Client: What is the target, and where does the binder sit?

Consultant: It is a restriction endonuclease from Chloroflexota, possibly just one domain. The site is a strand and a neighboring helix, with their flanking loops. All structures and binding effects here come from computation, not laboratory measurement.

Client: These are my sequences.

Target: MRFYYRRESWTFERKLWHDQEKRRRFLMTLAPEKTRMTAAEYAQLPETTQPMELYNGEVIVMPTPTPQHQTLILNLVALLIRIIQSGRLFVSPLDVHLDELHVVQPDILWIAPGSKCTIGEKYLSGAPDLVIEVLSPSTERRDRREKYALYEQHGVREYWMVSAEAAYIEVYALKDGRFERLGVFTEGETFPSSLLGEIALVGIFQPA

Starting minibinder: EEEEEEETETVFEFKGNDKKIKVKKSDDSFYITYQTPNLEVVIRFKPDGFKRVLEAIIKLLQSFPFLDDEQLEKLEKFLS

Predicted starting complex, target first:
Amino acid sequence: MRFYYRRESWTFERKLWHDQEKRRRFLMTLAPEKTRMTAAEYAQLPETTQPMELYNGEVIVMPTPTPQHQTLILNLVALLIRIIQSGRLFVSPLDVHLDELHVVQPDILWIAPGSKCTIGEKYLSGAPDLVIEVLSPSTERRDRREKYALYEQHGVREYWMVSAEAAYIEVYALKDGRFERLGVFTEGETFPSSLLGEIALVGIFQPA
Amino acid sequence: EEEEEEETETVFEFKGNDKKIKVKKSDDSFYITYQTPNLEVVIRFKPDGFKRVLEAIIKLLQSFPFLDDEQLEKLEKFLS
């Protein structure tokens, strides 16, 4: 996959893991003078009203959700509860520990029965089966690059990026360790989710 | 750790057959849970405005096919 073919990418593919010394040197060049925060340390921080994530050991302050953002999330949940028959569906804020240096708060996530993602008392551990992110101008680049790669590496089975402004859902499905784009869809269209079957987009991009 | 659970207020509750819905609020958050024998949905969100949150909650509750108009009307009247 993308990180497997990049020389410095952090992939879980076995052949890149055999070069632990190269990886250690790479990490040292990224932040030699900074103390990286672990997910365990991050979990000890006081709860705040400002949304935060941990990426590569650095705390990232996220924008406060707007009413449009929250409405779109709830519209998506309303659609999903008519389709999903089992498992666990969570809406942010909820921490997901992906690894020692990464803690994310996906807008919506679903955990299938038998998933490797485990539900702890304060946070989830491991990749959810479905992750949905509602894009904002300030987060879009990161959602399309850093988080995309992170979710792919950890085995998120489907990743949906949703734009309220442009009224679309961009859908990726994991196949052989790589995200493949299923397409870009809008209100009134139907797309085949590998996890949930056919999804008819009704009532998503209408005003509250 | 939900220390503000001592200060939550239940604003809507449905329990019938194999389904449970509960909506609670605290000073800064809304909590919605929906449970069936095989499915659990958990929502916690920190709204930026009371009116918009109420509208969104009502819309979400309207999406549940087992809630009738009488139950939703009571909630809407209570929150208006």

How do they meet?

Consultant: The binder's fourth strand pairs with the target's strand, Glu40 and Val42 making backbone hydrogen bonds to target Gly87, Leu89 and Val91. The binder's helix lies against the target's helix.

Client: Binder Ser63 touches target Ala78 and hydrogen-bonds to Arg82's backbone. What is the verdict on S63R: tighter, looser or the same?

Consultant: Looser, by prediction, with no reliable placement of the binder. Arginine may be too bulky here, and it brings positive charge near target Arg82.

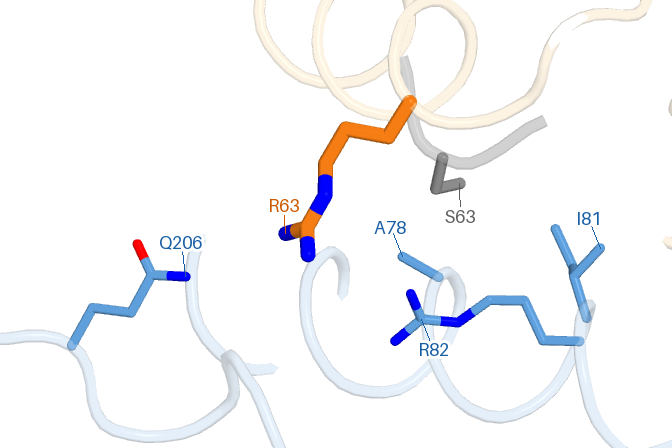
S63R near target Ala78, Ile81 and Arg82, with the old side chain gray, the new one orange and target residues blue. Dashes in these pictures mark polar contacts in a single prediction; only those that persist from model to model count as bonds in the text.

Client: Binder Ile43 rests on target Val91, and Phe45 grazes target Leu74. How does I43W+F45L affect affinity?

Consultant: Predicted affinity falls sharply, and the binding mode becomes uncertain. Tryptophan may crowd the paired strands, but the two swaps cannot be separated.

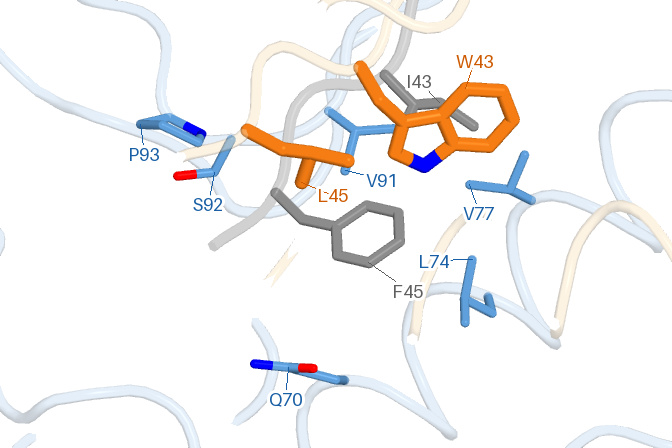
I43W+F45L with target Leu74, Val77 and Val91.

Client: Binder Asp48, in a loop, touches target Pro67. What does D48Y do to engagement?

Consultant: Probably stronger engagement, in the model. Tyr48 lies against target Thr64, Pro65 and Gln70, and binder Arg44 now reaches target Pro93. The ring likely covers this uncharged patch better than a short carboxylate. This becomes the best design so far.

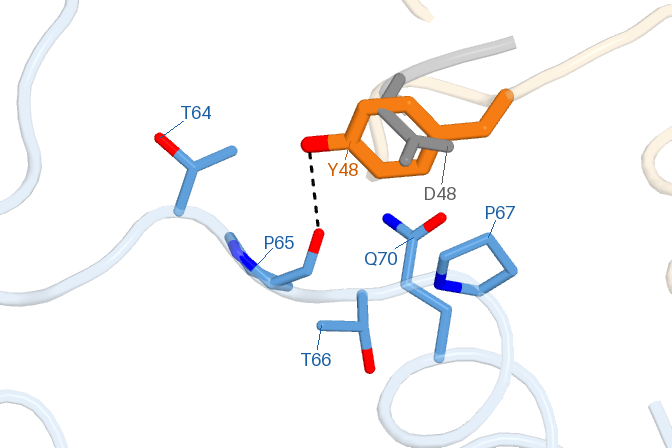
D48Y beside target Thr64, Pro65, Pro67 and Gln70.

Client: Binder Glu4 has no lasting target contact. Would ordering E4Q give me a better binder?

Consultant: No, an equivalent one is predicted, so Glu4 stays. Gln4 also sits off the interface. Binder Ala56 picks up target Thr71, without evident benefit.

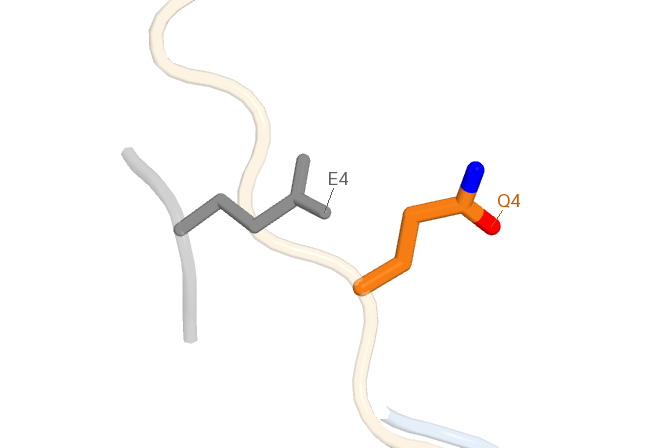
E4Q, with the old binder overlaid on the new pose and no target residue near enough to draw.

Client: Binder Val41 nestles against target Ile81 and Leu89, while Pro47 brushes target Gln70. Would V41D+P47I help or hurt?

Consultant: It is predicted to hurt badly, leaving no dependable pose. Burying a charge between hydrophobic residues is the likely cost, though losing the loop's proline could contribute.

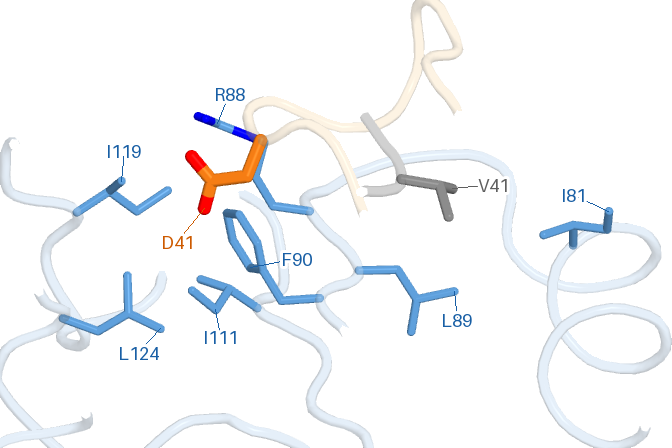
V41D, overlaid on the earlier design's pose, near target Ile81 and Leu89.

Client: Binder Phe45 now contacts target Gln70 and Leu74, and Lys46 makes a backbone hydrogen bond to Gln70. Would F45H+K46M bind less well than the best design so far?

Consultant: Yes, less well in the prediction. The binder moves, putting His45 on target Pro93, Met46 on Leu74 and Ile43 on Val77. The hydrogen bond goes, as does Tyr48's hold on target Thr64 and Pro65. Those losses probably outweigh the gains, and either swap could be responsible.

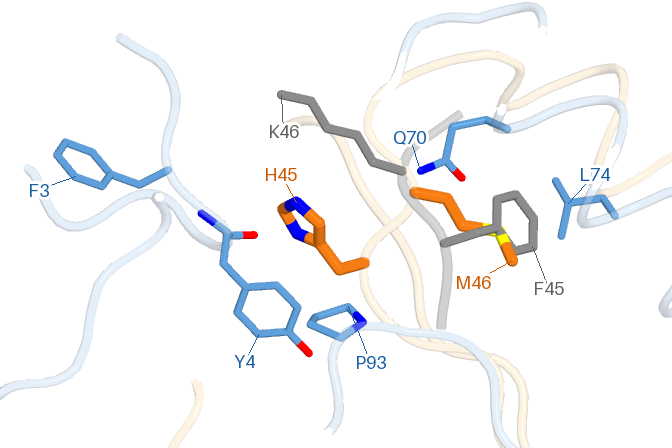
F45H+K46M near target Gln70, Leu74 and Pro93, with the old binder overlaid on the new pose.

Client: Binder Asn38 touches target Ser86 and bonds backbone to backbone with Gly87. Binder Phe64 leans on target Ile81. Is N38D+F64L tighter or looser?

Consultant: About the same, as computed, so neither swap is kept. Both new residues retain those contacts, and a backbone bond needs no particular side chain.

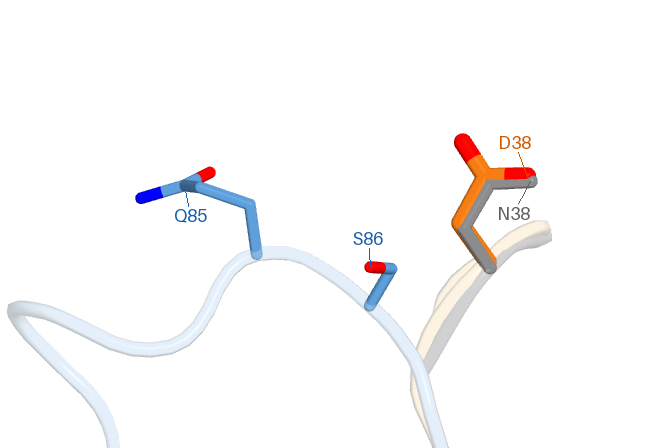
N38D beside target Gln85 and Ser86.

Client: What about affinity with F64L alone, changing only the ring against target Ile81?

Consultant: No discernible effect is predicted, and Phe64 stays. Leucine still reaches Ile81, so an aromatic ring seems unnecessary. Binder Val53 and Ala56 add contacts with target Gln70 and Thr71, to no clear advantage.

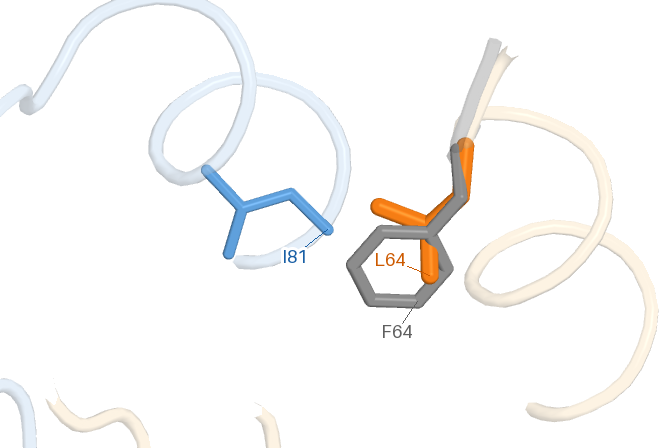
F64L next to target Ile81.

Client: Binder Glu1 makes no persistent contact with the target. What would E1Y mean for engagement?

Consultant: Probably no change, the model says, so it is dropped. Tyr1 finds no stable partner either, although binder Ala56 again meets target Thr71.

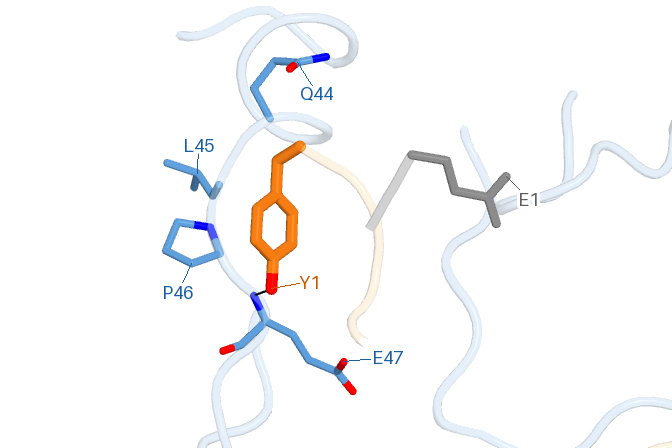
E1Y with target Gln44, Leu45, Pro46 and Glu47, the old binder overlaid on the new pose.

Client: Leu60, in the binder's helix, sits against target Val77 and Ala78. Is L60Q worth ordering?

Consultant: No, a worse binder is predicted, with no convincing pose. A polar amide presumably suits that hydrophobic surface poorly.

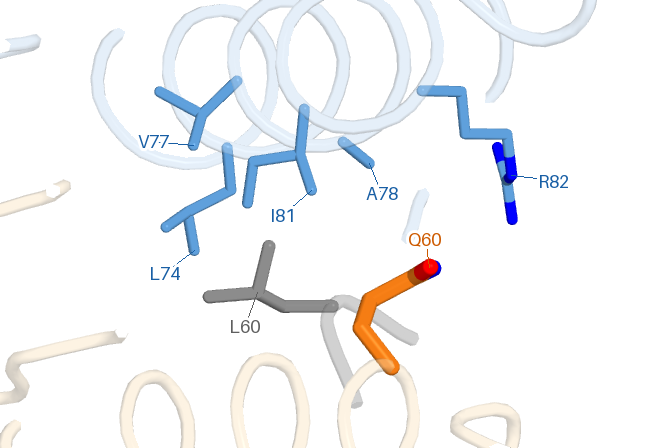
L60Q facing target Leu74, Val77, Ala78 and Ile81.

Client: Binder Arg44 touches target Pro93, and Phe45 touches target Gln70 and Leu74. Does R44T+F45V help or hurt?

Consultant: It helps greatly in the prediction, and becomes the best design so far. Thr44 keeps Pro93 and Val45 keeps Leu74. Binder Phe50 and Val53 now reach target Pro67, and Val53 also meets Gln70. Smaller, beta-branched residues suit a strand and may let the binder settle closer, though neither swap can be credited alone.

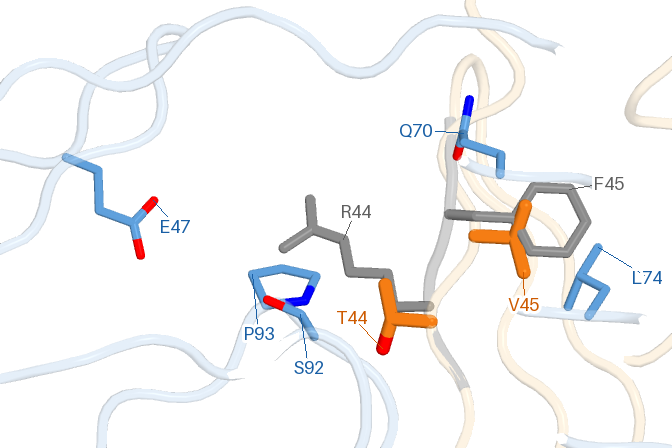
R44T+F45V near target Gln70, Leu74 and Pro93.

Client: Binder Phe64 still rests on target Ile81. Would F64V bind less well?

Consultant: Yes, far less well, by prediction. Val64 hardly reaches Ile81, and the binder shifts. Its Lys59 gains target Leu74 and Asn75, but Lys46 trades its Gln70 bond for contact with Pro93, Tyr48 leaves Pro65 and Phe50 leaves Pro67. Since leucine was tolerated earlier, valine is probably too short.

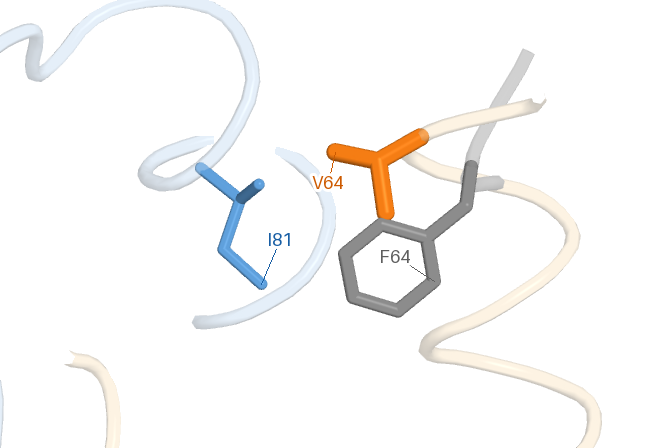
F64V next to target Ile81.

Client: Binder Asn38 contacts target Ser86 and Gly87, and Ala56 contacts target Thr71 and Leu74. Your verdict on N38Y+A56F?

Consultant: Much looser, as modelled. Tyr38 preserves its contacts, but Phe56 holds only Leu74. The binder is displaced, with Lys46 leaving target Gln70 for Pro93, and Phe50 and Val53 losing target Pro67. Phe56 may wedge the helices apart, though this pair cannot establish that.

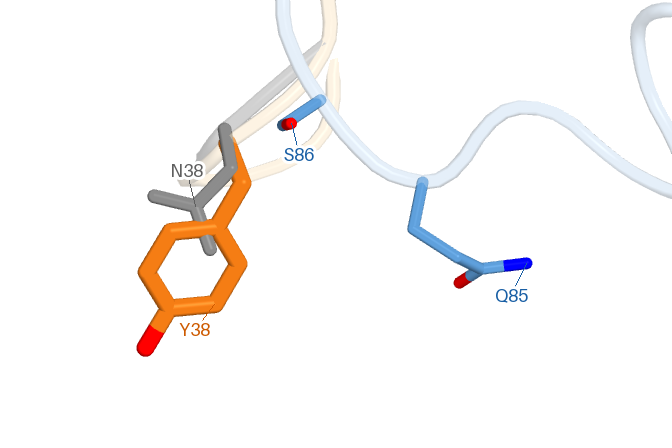
N38Y beside target Gln85 and Ser86.

Client: Binder Ser63 now only skims target Ala78 and Arg82. How does S63I affect affinity?

Consultant: Predicted affinity drops steeply. Ile63 finds no lasting contact, and the binder repositions, losing the Lys46 bond to target Gln70 and Tyr48's contacts with target Thr64 and Pro65. Binder Asp28 also nears the like-charged target Glu47. Arginine fared poorly too, suggesting little room here.

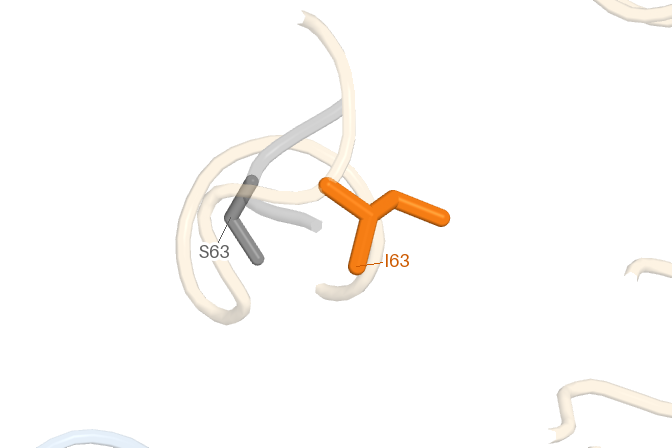
S63I, with the old binder overlaid on the new pose and no target residue near enough to draw.

Client: Binder Asn38 still meets target Ser86 and Gly87. What does N38E do to engagement?

Consultant: Probably nothing, by prediction, so Asn38 stays. Glu38 keeps both contacts, consistent with the backbone mattering most here.

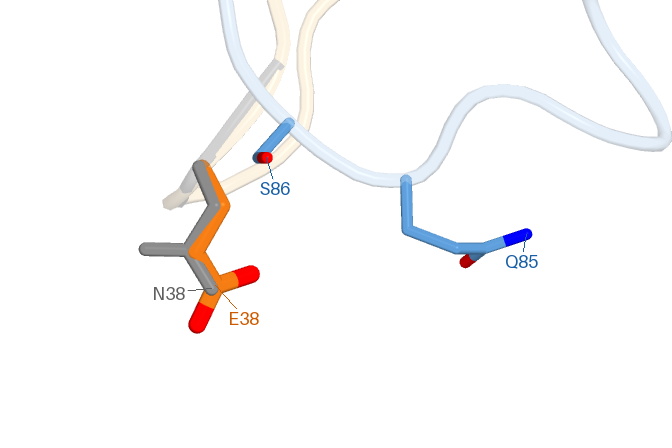
N38E beside target Gln85 and Ser86.

Client: Which design comes out best overall?

Consultant: The R44T+F45V+D48Y mutant, predicted to bind far better than the start, with a confidently modelled interface.

Final sequence: EEEEEEETETVFEFKGNDKKIKVKKSDDSFYITYQTPNLEVVITVKPYGFKRVLEAIIKLLQSFPFLDDEQLEKLEKFLS

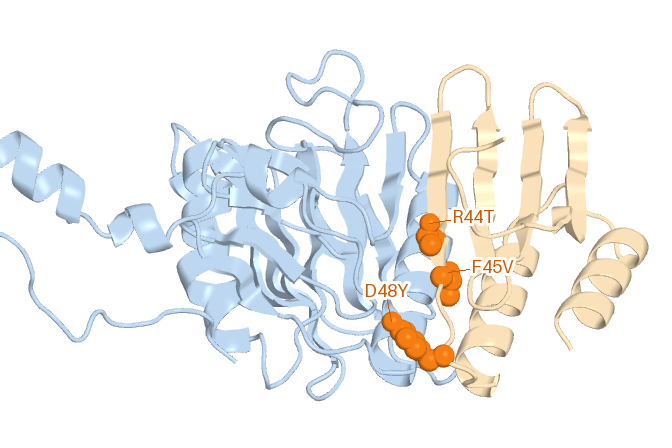
The final complex, with the target pale blue, the binder pale orange and the changed side chains as orange spheres.

Client: So what does this target want from a binder?

Consultant: The predictions favor strand pairing through binder residues 38 to 42, with Glu40 forming a salt bridge to target Arg88. They favor hydrophobic Val41, Ile43 and Leu60 against target Val77, Ala78, Ile81, Leu89 and Val91, and phenylalanine or leucine at binder position 64. At the other end, they favor compact Thr44 and Val45 together, the Lys46 backbone bond to target Gln70, and Tyr48, Phe50 and Val53 covering the target's Thr64 to Gln70 stretch.

They argue against glutamine at binder position 60, bulk at 63 and a short side chain at 64. Less certainly, since these swaps came in pairs, they disfavor charge at 41 and large rings at 43 or 56.